Reading a nanobody interface on an Actinomycetes ATP-binding protein

The surface this nanobody covers is a helix and a neighbouring strand on an ATP-binding protein from Actinomycetes. The helix offers nonpolar side chains alongside charged ones, and the strand offers backbone groups for hydrogen bonding. Every structure and effect on binding described here is computed, not measured.

Target: MEVKIGVQHAPREIVLESGQTAEEIERTVAEALTGKSQLLSLVDEHGRRVVVPADRLAYVDIGEPSGRKVGFGAL

Starting nanobody: DVQLVESGGGLVQPGGSLRLSCAASGFTSSIRVMGWFRQAPGKEREFIGAILVLVGSTYYAISERGRFTISRDNSKNTLYLQMNSLRPEDTAVYYCAAATRLPFLLRDYNAWQYWGQGTLVTVSS

Computed backbone of the complex, before any changes:
């Protein structure tokens, strides 16, 4: 699942591919929104960690898988 | 394309209660957050609160002090605003809003993608 992270005052989104469900990602986002966590921490499909301070976040876009993934129309 | 339609507005006495509804239709499966704003005459649109669609977490503007409750009926794609202990200063047009991404700047009405036409609430004797 492609996740895009908007950062305040930044011109570009952070983009990662996650193996988590939309609900799992939204739960992690809710923890940053409520102040339970001071960081948004997500792990991509390669095990790389993306960490953003919660007070720097503008939005999280939980999108569809990339069009370059293996699939019927992609080959 | 998402359409939002508010209902339940009307005239209510000070101290009274009112429940607003917002029915969502169209491509609603992509909606991640729904919320309520209000606009009193001559004022800017003011954030009331929001609910995350999948996990159901709610967030409220501090000024509401627990008088308002947001809930959602997943089976009907309907957002509710329960308003209690209403005051004349709560008189406003109330708007439902939605977005396909999770905004961290919830008070910024520009972060919301879809809006209803509004329902008028008048609190007066």

Numbering is sequential along each chain. The binder's CDR2 loop lays L52, L54, V55 and Y59 along the target helix, between A22 and T34. In CDR3, L102 and F104 reach that helix with their side chains while their backbones hydrogen-bond to target V60 and A58, respectively. Swaps are always in the binder, and each variant is compared with the baseline, the best design so far.

What does L52Y+L54G do in CDR2?

Prediction: It ranks lower. Tyrosine trades target L33 for V29, while glycine gives up target A22, E23 and a backbone hydrogen bond to E26. Thinner coverage of the helix may explain the loss.

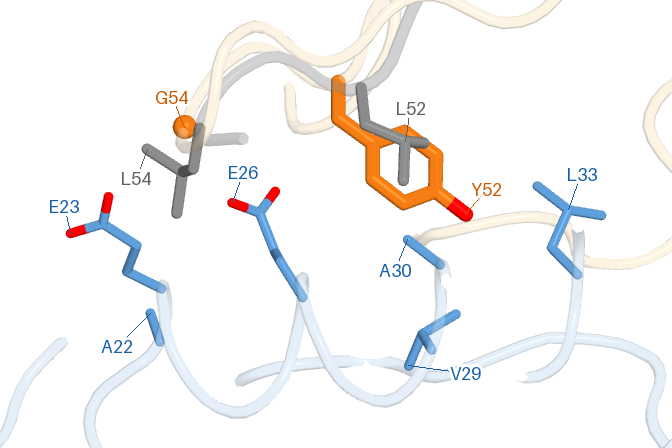
L52Y+L54G near target E23, E26 and L33, with old side chains gray, new ones orange and target residues blue. These views use one predicted model apiece and draw its polar contacts as dashes; only those that persist from model to model count as bonds in the text.

How does L54I+T100S+F104E fare?

Prediction: Computed binding drops sharply, and the binder cannot be placed reliably. Two swaps are conservative, so suspicion falls on the glutamate, which puts a negative charge where phenylalanine meets target V29, L33 and L57.

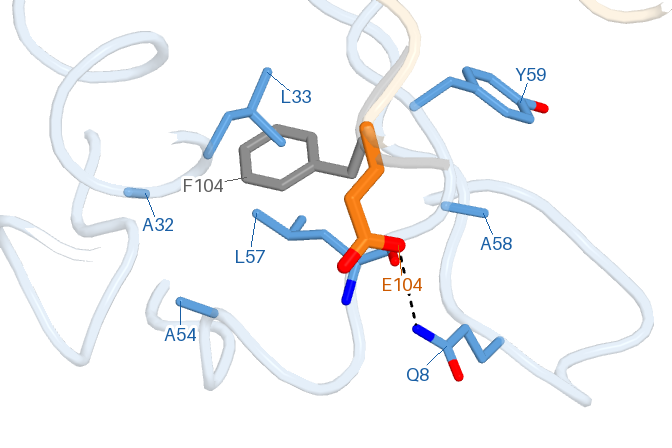
F104E among target L33, L57 and Y59.

What about V53I+F104V?

Prediction: A loss. Position 53 only grazes target E26 either way. Valine at 104 keeps the backbone bond to target A58 but no longer reaches V29, A32 or Y59, suggesting it is too short.

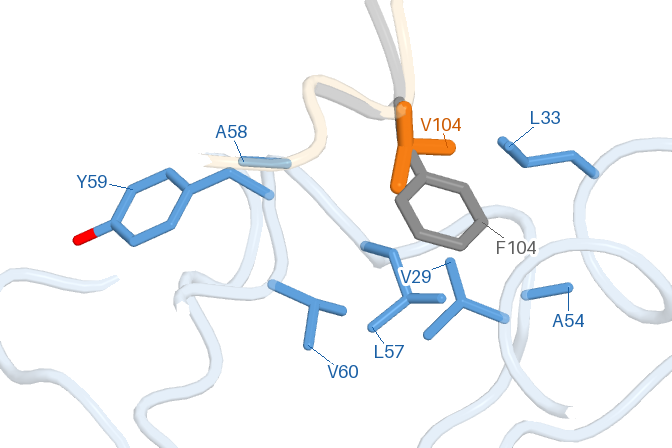
F104V beside target V29, L33 and A58.

Does the helix accept L52N+V55E?

Prediction: The variant ranks far lower, with no dependable placement. Asparagine replaces a leucine lying against target A30 and L33, and glutamate at 55 may be repelled by target E26.

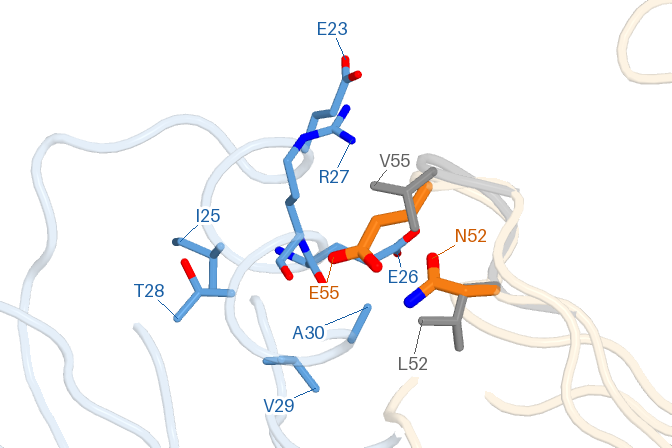
L52N+V55E overlaid on the baseline pose, near target E26, R27 and A30.

Can L52K+L54K make use of the target's glutamates?

Prediction: A large loss, and the binding geometry becomes uncertain. Although target E23 and E26 are close, opposite charge apparently cannot replace the leucines' fit against A22, A30 and L33.

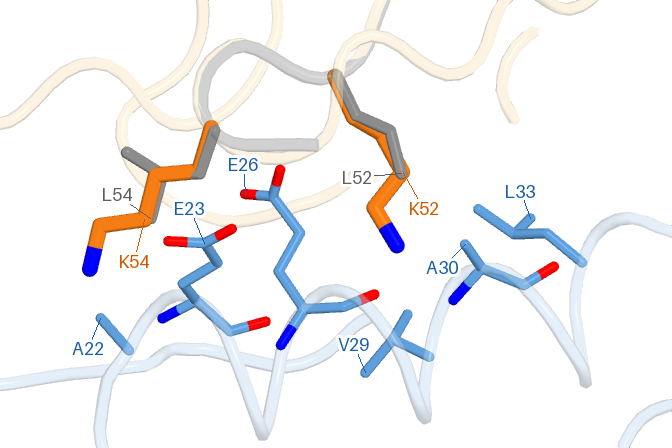
L52K+L54K overlaid on the baseline pose, near target E23, E26 and L33.

Where does V53I+L102K land?

Prediction: Far below the baseline, without a trustworthy pose. Binder L102 sits between target V29 and the strand, where burying a lysine's charge is probably costly.

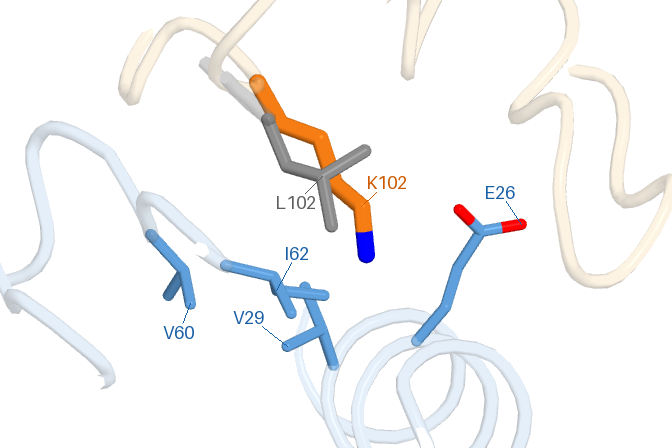
L102K overlaid on the baseline pose, near target V29 and V60.

What follows from S57W+F104V?

Prediction: Computed binding goes far down, and no clear pose emerges. F104V retains a pose when paired with V53I, so a bulky tryptophan beside target A30 may add a problem of its own.

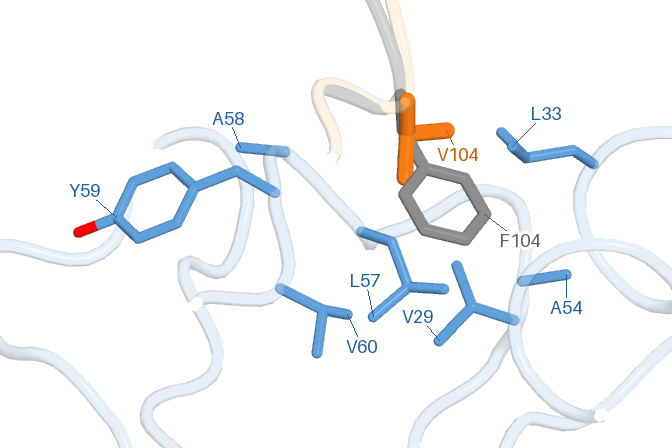
F104V with target L33, L57 and Y59.

How does CDR3 take R101F+L102R?

Prediction: It ranks much lower, with the complex unresolved. Phenylalanine changes the side chain facing target Y59 and D61, while arginine again brings charge to binder position 102, a plausible cause shared with L102K.

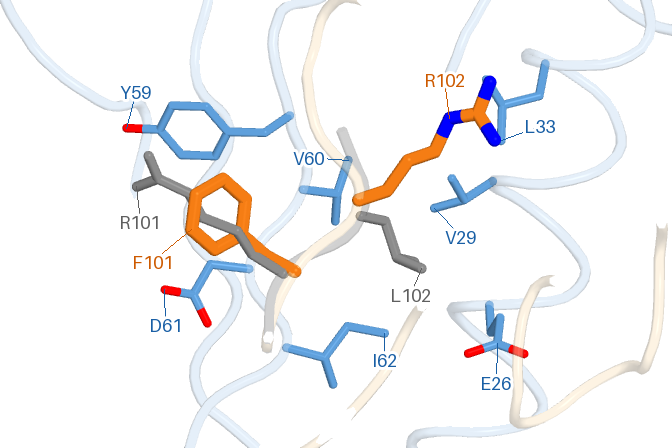
R101F+L102R overlaid on the baseline pose, near target V29, Y59 and D61.

Does V53I+L105I make a difference?

Prediction: Essentially none, so the baseline stays. Both positions remain peripheral, 53 brushing target E26 and 105 brushing A58. Binder L102 loses its contact with target E26 at no evident cost.

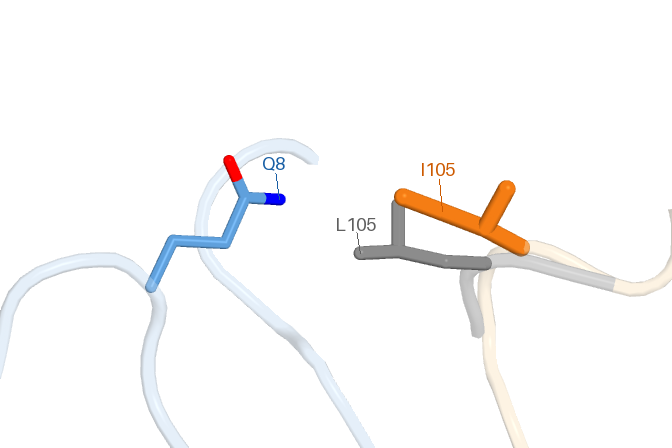
L105I beside target Q8.

What happens with R32K+L52H+S57K?

Prediction: A steep loss, leaving no reliable pose. The swaps replace the CDR1 arginine that hydrogen-bonds to the backbone of target I62 and bring polar groups toward A30 and L33. Their effects cannot be separated.

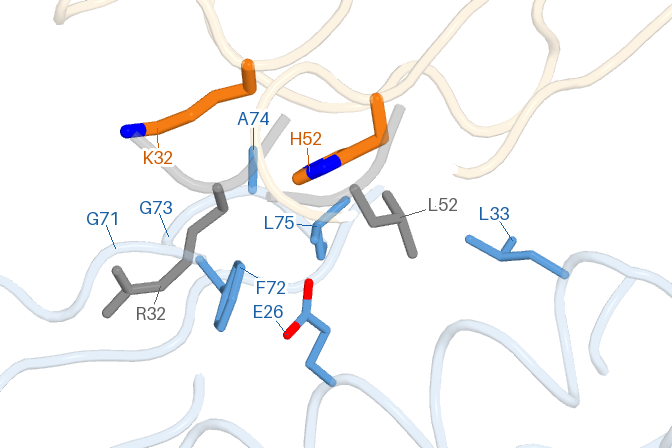
R32K and L52H with target E26, L33 and F72.

And V55E+F104W?

Prediction: This ranks far lower, and its placement is doubtful. Glutamate again approaches target E26, and tryptophan may be too large for the space between L33 and the strand.

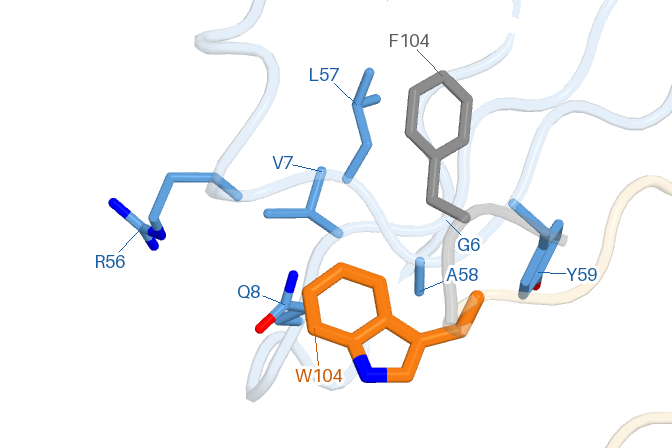
F104W overlaid on the baseline pose, near target L57, A58 and Y59.

What does R101L+L105Q do along the strand?

Prediction: Computed binding goes up, and this becomes the baseline. Leucine keeps arginine's contacts with target Y59 and D61. Glutamine hydrogen-bonds to the backbone of target L57, which a leucine side chain cannot do, though either swap could contribute.

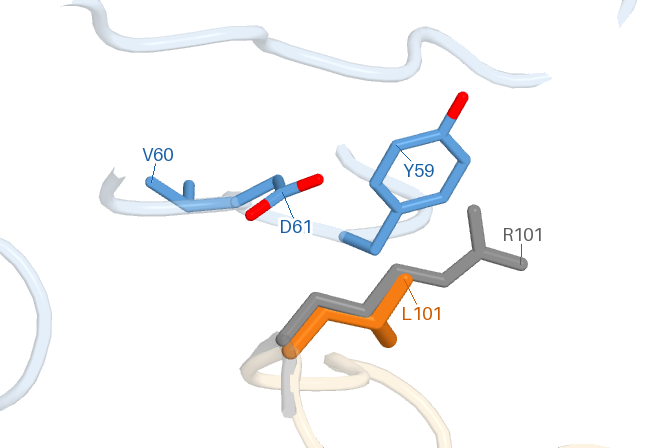
R101L against target Y59 and D61.

How does L102M+F104L compare?

Prediction: A large loss. Methionine adds contacts with target E26 and I62, but leucine at 104 gives up V29, A32 and V60, and binder Q105 loses its hydrogen bond. Both backbone bonds from 102 and 104 survive, suggesting that side-chain shape matters too.

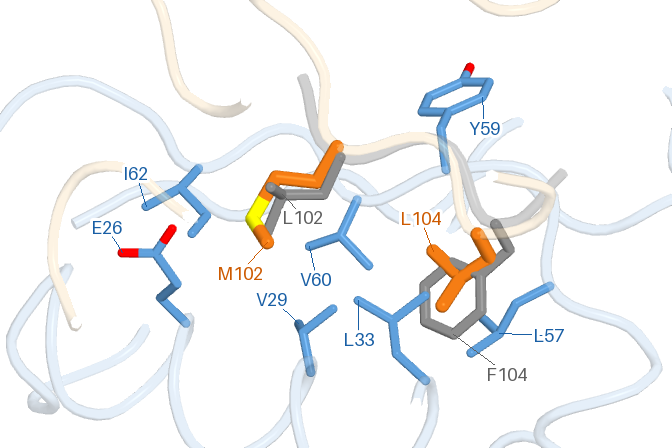
L102M+F104L among target V29, L33 and I62.

What comes of Y59V+F104K?

Prediction: It ranks about level, and the baseline stays. Valine loses target L33 and only skims T34. Lysine keeps the backbone bond to target A58 and lies along L33, A54 and L57, presumably using its hydrocarbon stem. The contacts do not explain why this costs so little.

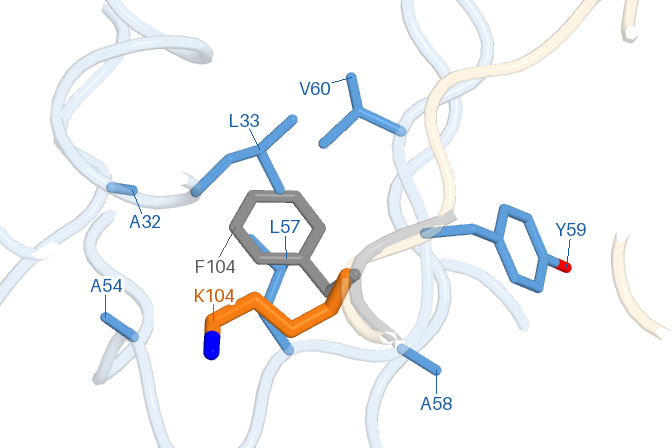
F104K among target L33, A54 and L57.

Which way does S30Y+Q105L move the design?

Prediction: Down. Tyrosine gains a hydrogen bond to target E64, but leucine forfeits the one to L57, and binder Y59 leaves target L33 and T34. Those losses seem to outweigh the new bond.

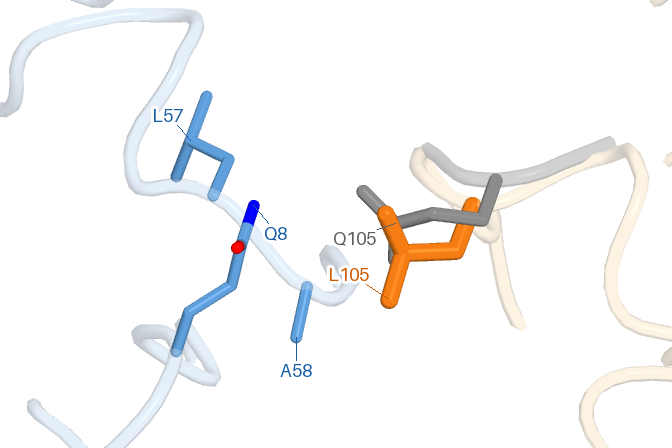
Q105L near target Q8, L57 and A58.

What is the effect of P103L+Y109E?

Prediction: A gain, and both swaps are carried forward. Position 103 stays at the fringe of target L33 and A58, and 109 makes no lasting contact. Binder L102, however, now rests against target E26, V60 and I62, so the loop may settle differently.

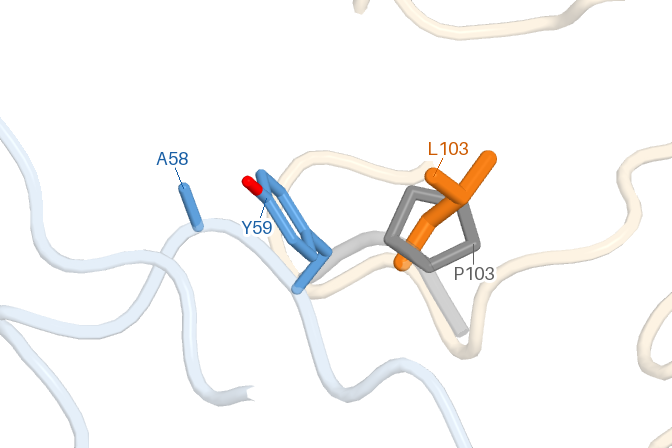
P103L beside target A58 and Y59.

How does G26W+V33T+L101K rank?

Prediction: Higher, making it the baseline. Neither CDR1 swap engages the target steadily. Lysine still meets target Y59 and D61, and its charge may complement the aspartate. Binder R32 adds packing against target I62, while binder Q105 exchanges its hydrogen bond for contact with target Q8 and A58.

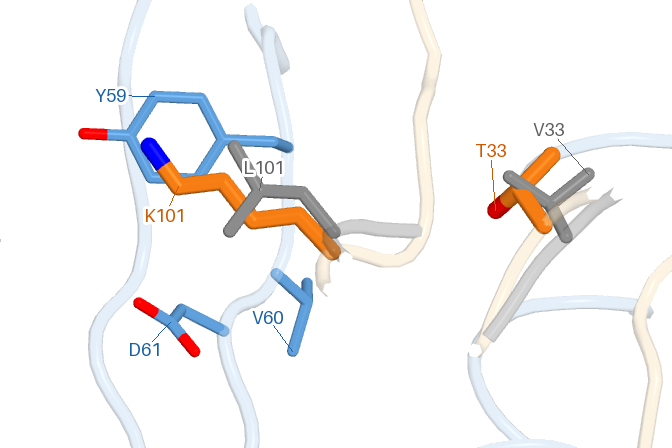
L101K and V33T with target Y59, V60 and D61.

What does L52A+V53R+Q105M bring?

Prediction: Computed binding goes down. Methionine keeps glutamine's contacts with target Q8 and A58, and arginine hardly reaches E26. Alanine loses target A30 and L33, making it the likeliest cause, and binder L106 also slips off L33.

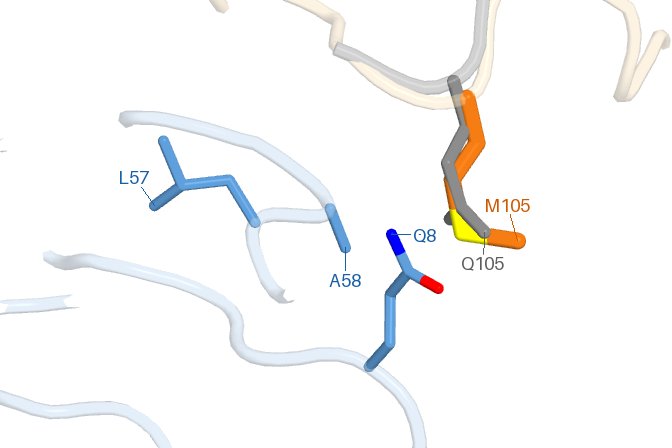
Q105M near target Q8, L57 and A58.

The best design overall carries G26W+V33T+R101K+P103L+L105Q+Y109E. It ranks far above the start, and its interface is predicted with confidence.

Final nanobody: DVQLVESGGGLVQPGGSLRLSCAASWFTSSIRTMGWFRQAPGKEREFIGAILVLVGSTYYAISERGRFTISRDNSKNTLYLQMNSLRPEDTAVYYCAAATKLLFQLRDENAWQYWGQGTLVTVSS

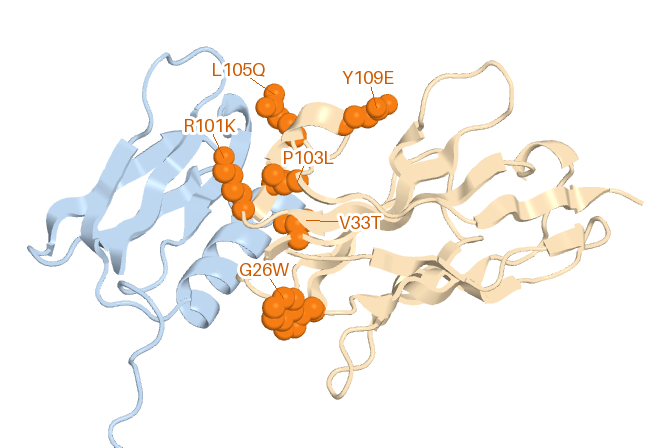
The final complex, with the target pale blue, the binder pale orange and side chains that differ from the start as orange spheres.

Against the target helix, the predictions favor nonpolar side chains in CDR2: leucines at 52 and 54 and valine at 55. Between helix and strand, they favor binder L102 and F104, which combine side-chain packing with backbone hydrogen bonds. Around that core, the best design has K101 beside target D61, Q105 beside target Q8 and A58, and R32 bonding to the backbone of target I62 and forming a salt bridge with E64.

The predictions argue against charge at binder position 102, glutamate at 55, and replacing either CDR2 leucine. Variants that replace F104 also rank lower, except for the one with lysine. Because the swaps come in combinations, these preferences are inferred from patterns across variants.